# Side-chain requirements of a nanobody against an antibiotic biosynthesis monooxygenase

A surface that combines a strand, acidic side chains and small aliphatic groups poses a mixed chemical problem: a binder must satisfy backbone hydrogen bonds and accommodate charge while covering nonpolar surface. The site studied here, on an antibiotic biosynthesis monooxygenase from Actinomycetes, was of this kind. No binder was made or assayed, and all structures and binding effects were computed.

Target sequence: MSVVVVATLTPQPGKLQQILDAFALVAPKVHDEPGCELYAAHRSANHVVIIERWSEAADLAAHAAGTPMTQLNALLRGLQSEPTDVTVLENVPFGDPLKGTIQ

Starting nanobody: QVQLVESGGGSVQAGGSLRLSCAASGRTADIYTVAWFRQAPGKERENVAVIRVGSGTTYYAESVKGRFTISRDNAKNTVYLQMNSLKPEDTAVYYCAAANYRISGLAPPELFPYWGQGTQVTVSS

Structure prediction before any mutation:
């Protein structure tokens, strides 16, 4: 069963772009990880939000322990005002199977 | 760098109550999420409850909602699982797990890097 993750990062003042730069470096490596179906960075005024889909929970677990995530954590050191907030979700597709699933 | 020790397991008749404790030691300032899992014989580990350390926000599996309460004593770095109205199907080894990031909702066991050894709960009819 696929797993959807929403990760929200809260930058220290003035650090939003540095967080984005870290993801620019690491995201291509995450895209190459087994089971990565989506790993997409978004921003708002005060947050960076990563929306993810992994083919199964074991793939997400491997990602969490993997080299790209280790590199990302090192790059993010000192850039956040609080720990990353992670929400783990199961998609409940309603209606059209494409429009009811994150693409 | 984080050690978790469960206690409070045992045998109880159906309808009874037990309170499990999970004591954390080591780098406890890095703990942001604590969860209880259980594993019945021949079954996969099931996440039954989650608590966010800072906010105190809680999440429960439908099978235990209204009967189990997860809580935290901030002064003692201890998380509790109060289990009321116990049923024979609650019989399992209960595990405490923790993460160094904030998790909202129930999550698979692979997302938790730190685990206790487990404590047996047996509910007889």

Residues were numbered sequentially along each chain, without an antibody scheme. In the starting model, binder R102 and S104, both in CDR3, formed backbone hydrogen bonds along target T84, V86 and V88. Binder R52 and R102 made salt bridges with target D85 and E82, respectively, while binder P108, E110 and L111 lay against a helical stretch. A script chose the substitutions, applying each set to the running best.

## Round 1: R102Y/L106I/L111F

The CDR3 substitutions R102Y/L106I/L111F were predicted to boost binding and became the running best. Y102 gave up the salt bridge to target E82 but kept the backbone bonds and lay against P83 and D85. F111 reached beyond target L60 to A64 and V88, while residue 106 still only grazed V88. Wider nonpolar coverage plausibly helped, although this round isolated no single substitution.

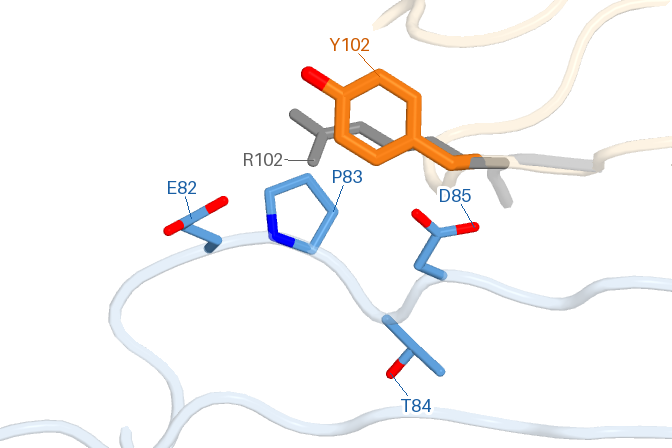
R102Y beside target E82, P83, T84 and D85, with the old side chain gray, the new one orange and target residues blue. Only one of the repeated predictions is pictured each time, with dashes for its possible hydrogen bonds; the text goes by what most predictions agree on, which may be fewer bonds.

## Round 2: P109K

P109K, in CDR3, was favored by the calculation and carried forward. Neither proline nor lysine made a lasting contact with the target, so the contacts did not explain the gain. Removing the proline ring may have relaxed the loop.

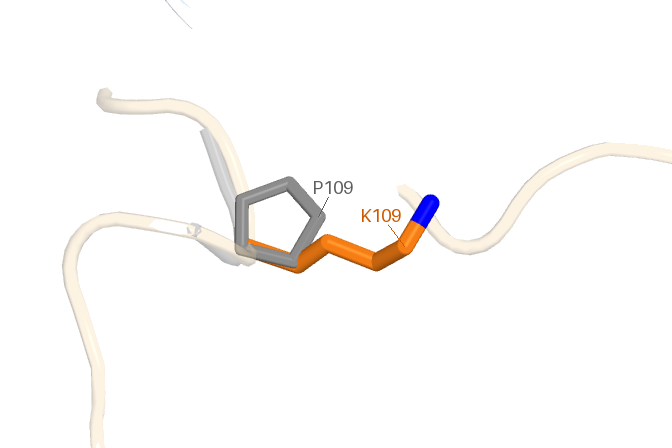
P109K, with no target residue near enough to be drawn.

## Round 3: I106L

The reversion I106L was predicted to bind more weakly, and I106 stayed. Both isomers only brushed target V88, but their neighbors rearranged. Binder S104 lost its backbone bond to V88 and its contact with T87, and P108 left target A61. New contacts, from S104 to D85 and from binder A107 and P108 to V88, apparently did not compensate. The β-branched isoleucine may have acted through loop shape.

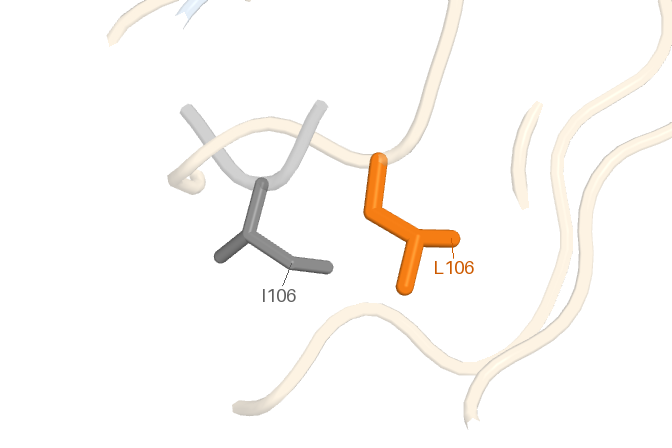
I106L, with no target residue within drawing range.

## Round 4: R52N/P108W

The calculation strongly disfavored R52N/P108W, which was discarded. In the running best, R52 in CDR2 paired with target D85, and P108 rested on L60 and A61 of the target helix. The variant could not be placed reliably. Loss of the charge pair, crowding by the large indole, or both could have been responsible.

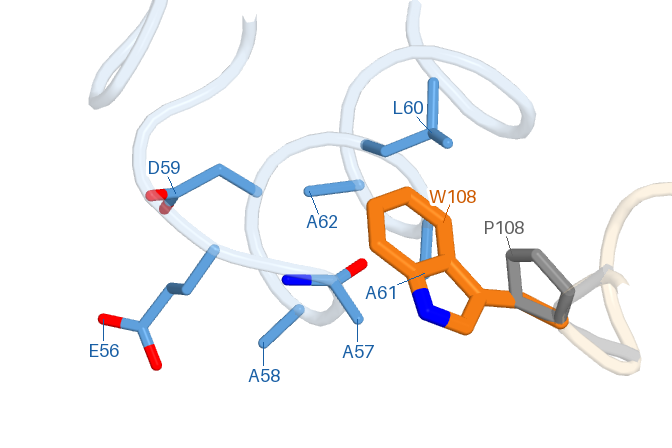
P108W laid onto the earlier design's pose, beside target residues E56 through A62.

## Round 5: N100M/Y102L/I106L

N100M/Y102L/I106L was predicted to bind far worse and was dropped. Beforehand, Y102 had bonded to the backbone of target T84 and V86 and touched D85, whereas N100 and I106 only skirted P83 and V88. No dependable binding geometry emerged afterward. I106L had been unfavorable alone, but the shares of the other two substitutions remained unknown.

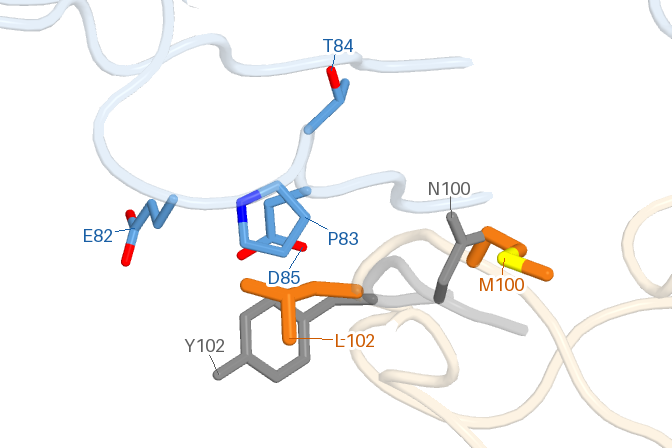
Y102L and N100M near target E82, P83, T84 and D85.

## Round 6: E110F

E110F was predicted to diminish binding sharply, so the glutamate was retained. E110 had lain against target A61 and A65, whereas F110 met M1, V3 and E90 in a different binding orientation. The surface formed by the two alanines may have been unable to accommodate an aromatic ring in the original arrangement.

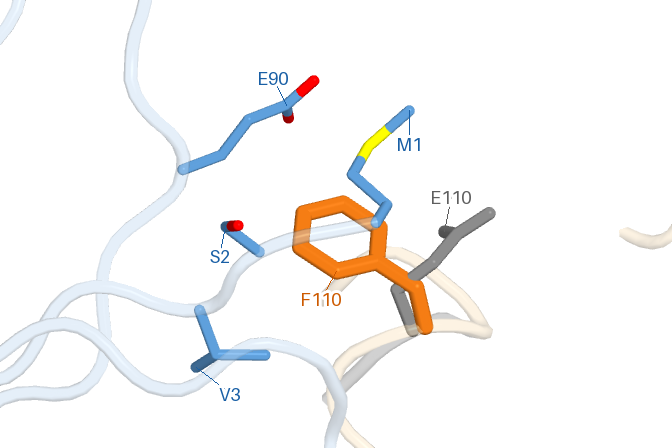
E110F with the old binder laid onto the new pose, beside target M1, S2, V3 and E90.

## Round 7: Y101D

With Y101D, the nanobody was predicted to bind worse, and the running best stood. The tyrosine had covered target V86, but aspartate hardly reached P83 and T84. The salt bridge from binder R52 to target D85 also disappeared. A short carboxylate probably suited neither the nonpolar valine nor the acidic surroundings.

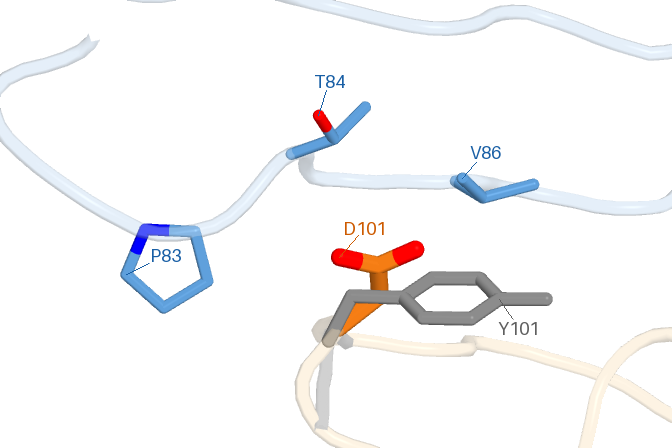
Y101D beside target P83, T84 and V86.

## Round 8: Y102F/S104N/E110V

Y102F/S104N/E110V was heavily disfavored by the calculation and set aside. F102 preserved the backbone bonds at its position. N104 hydrogen-bonded to target D85 and T87 but lacked serine's backbone bond to V88. Along the target helix, V110 touched A61 without reaching A65, while binder P108 lost A61 and F111 lost A64. Loosening at both strand and helix probably mattered, though it could not be assigned to one substitution.

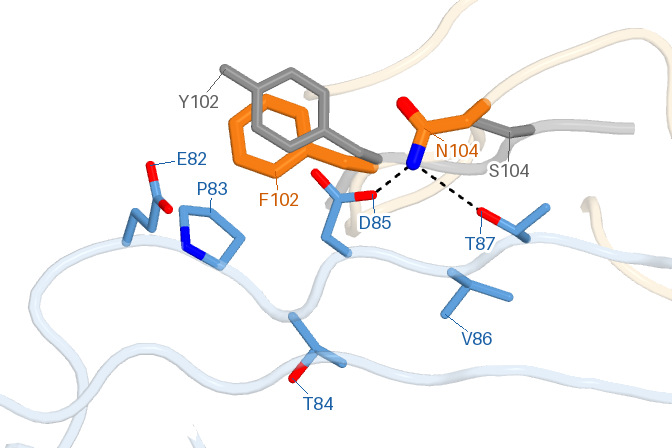
Y102F and S104N along target residues E82 through T87.

## Round 9: I106F

The I106F variant was predicted to bind more weakly and was not kept. Phenylalanine, like isoleucine, made only glancing contact with target V88, so the contacts offered no explanation. Together with the leucine result, this suggested that β-branching mattered more here than hydrophobic bulk.

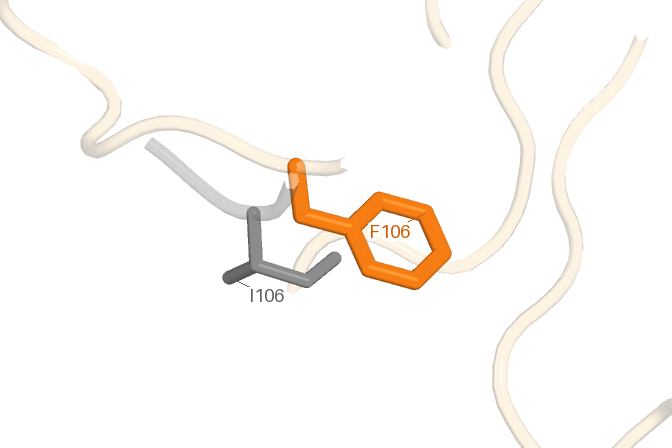
I106F, with no target residue close enough to appear.

## Round 10: S104T

S104T was predicted to bind much more weakly, leaving serine in place. Threonine kept the backbone bond to target V86 and added a hydrogen bond to D85, but lost the V88 bond and the contact with T87. Binder P108, E110 and F111 also lost target A61, A65 and A64, respectively. The resemblance to the variant containing N104 suggested that even one extra methyl group could lever the loop away.

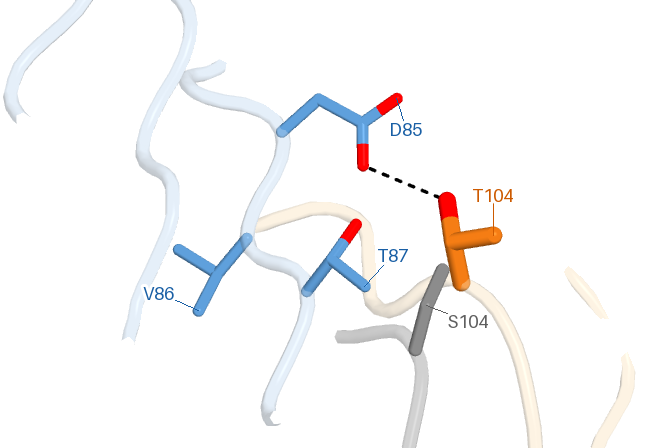
S104T beside target D85, V86 and T87.

## Round 11: A107P

The calculation strongly disfavored A107P, and it was rejected. Alanine had only marginal contact with target V88, yet the proline variant had no reliable placement. Proline restricts the backbone and removes an amide hydrogen, either of which might have disturbed the conformation of CDR3.

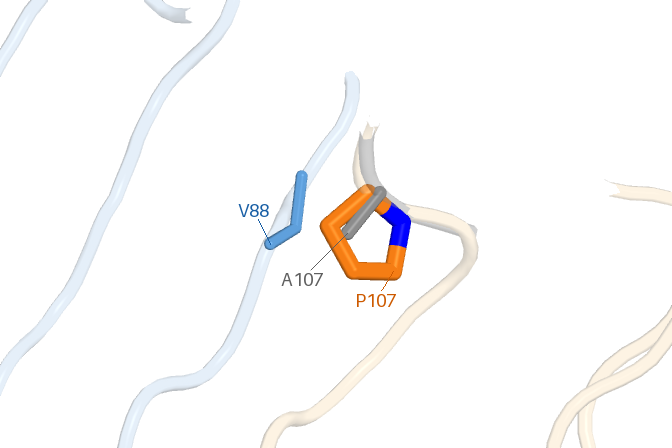
A107P laid onto the earlier design's pose, near target V88.

## Round 12: Y102R

Restoring arginine through Y102R was predicted to boost binding, giving a new running best. R102 recovered the salt bridge to target E82 and lay against both P83 and D85, with its backbone bonds intact. A long cationic side chain appeared to suit this acidic stretch, which implied that the first round had gained despite R102Y.

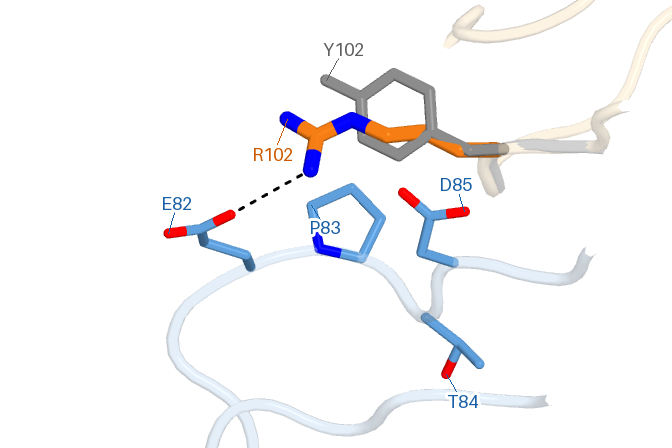
Y102R beside target E82, P83, T84 and D85.

## Round 13: F111L

Restoring leucine through F111L was predicted to diminish binding, so F111 remained. Phenylalanine had spanned target L60 and A64, whereas leucine reached only A64. Binder Y101 also lost its contact with target V86. The larger ring probably filled the nonpolar space beside the helix more completely.

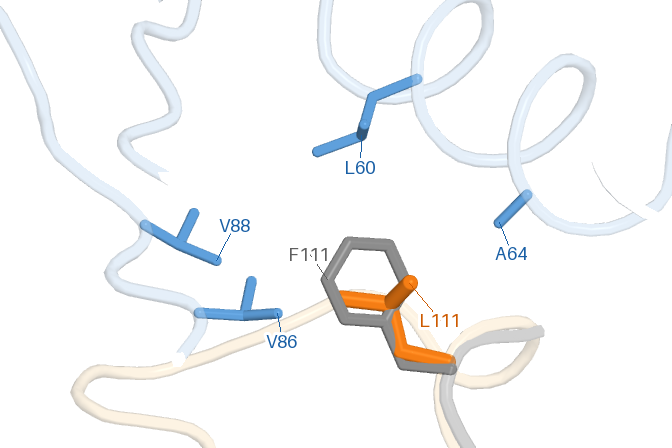
F111L among target L60, A64, V86 and V88.

## Round 14: Y101H/R102W

Y101H/R102W was predicted to bind worse and was not adopted. H101 retained target V86 but lost T84. W102 kept the backbone bonds and the D85 contact, while giving up P83 and the E82 salt bridge. Binder F111 gained a contact with V86. A cost from the lost charge would have agreed with round 12, but the two substitutions were not separated.

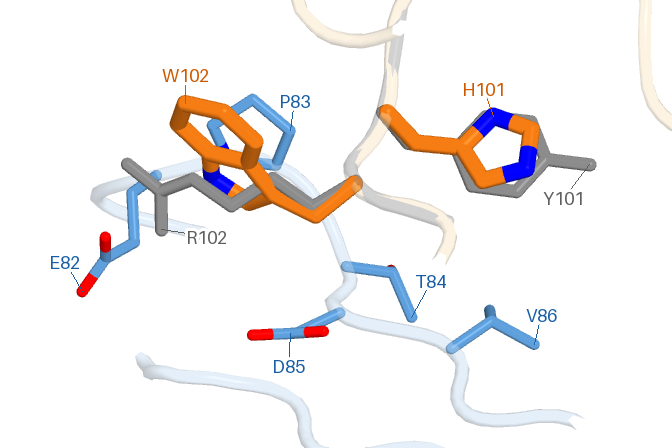
R102W and Y101H along target residues E82 through V86.

## Round 15: G105V

With G105V, the design was predicted to bind far worse, and glycine was kept. G105 had scarcely met target V88, and the variant yielded no trustworthy complex. Next to the strand-pairing S104, the loop may have needed glycine's small size or its unusual backbone angles.

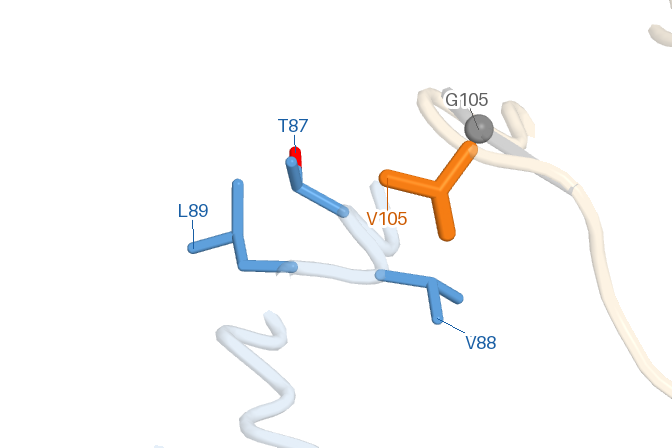
G105V laid onto the earlier design's pose, beside target T87, V88 and L89.

## Round 16: Y101F/F112Y

The Y101F/F112Y variant was predicted to bind more tightly and became the running best. F101 covered target T84 and V86 as tyrosine had, and residue 112 made no persistent target contact in either form. The contacts therefore left the gain unexplained. Removing a hydroxyl near valine or adding one at the base of CDR3 might have helped.

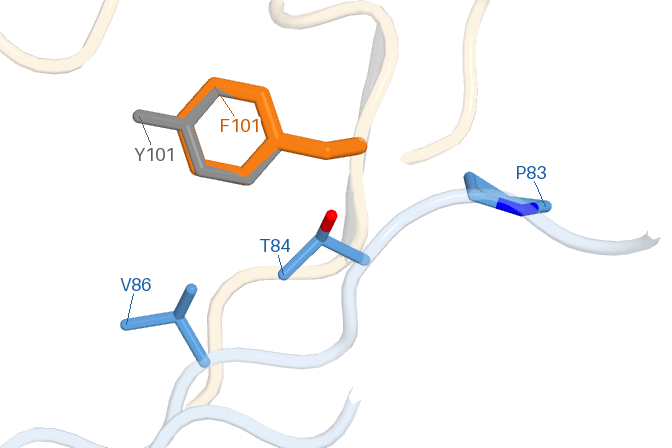
Y101F beside target P83, T84 and V86.

## Round 17: Y32F/R52P

Y32F/R52P was strongly disfavored by the calculation and discarded. In CDR1, F32 maintained tyrosine's contact with target P83, but P52 lost the D85 salt bridge and no longer engaged the target. Binder R102 acquired a salt bridge to D85, while F111 lost target V88. R52P seemed the likelier cause, although it was not tried alone.

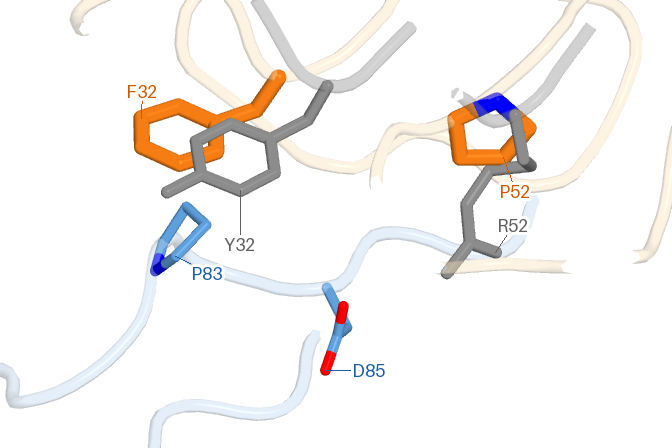
Y32F and R52P near target P83 and D85.

## The resulting design and the preferences of the site

The overall best design, from round 16, carried Y101F/L106I/P109K/L111F/F112Y and was predicted to bind far better than the starting nanobody, with a confidently modelled interface.

Final sequence: QVQLVESGGGSVQAGGSLRLSCAASGRTADIYTVAWFRQAPGKERENVAVIRVGSGTTYYAESVKGRFTISRDNAKNTVYLQMNSLKPEDTAVYYCAAANFRISGIAPKEFYPYWGQGTQVTVSS

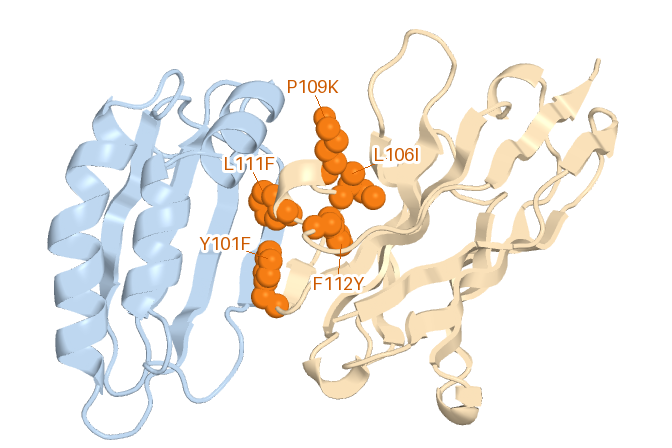
The whole final complex, with the target pale blue, the binder pale orange and side chains that differ from the start as orange spheres.

The predictions favored a CDR3 that paired its backbone with target T84, V86 and V88, using arginine at 102 to reach E82 and a small serine at 104. Binder R52 supplied a second positive charge opposite target D85, and Y32 rested on P83. Nonpolar coverage came from an aromatic ring at 101 over target V86 and from phenylalanine at 111 across L60, A64 and V88, with binder P108 and E110 lying along the helix. Isoleucine at 106 and lysine at 109 were preferred despite little or no direct contact.

The calculations argued against aspartate at 101, an aromatic replacement at 102 or 110, and, less directly, the loss of R52 or P108. They also weighed heavily against enlarging S104 or G105 and against proline at 107, where small residues appeared to let the loop meet strand and helix together.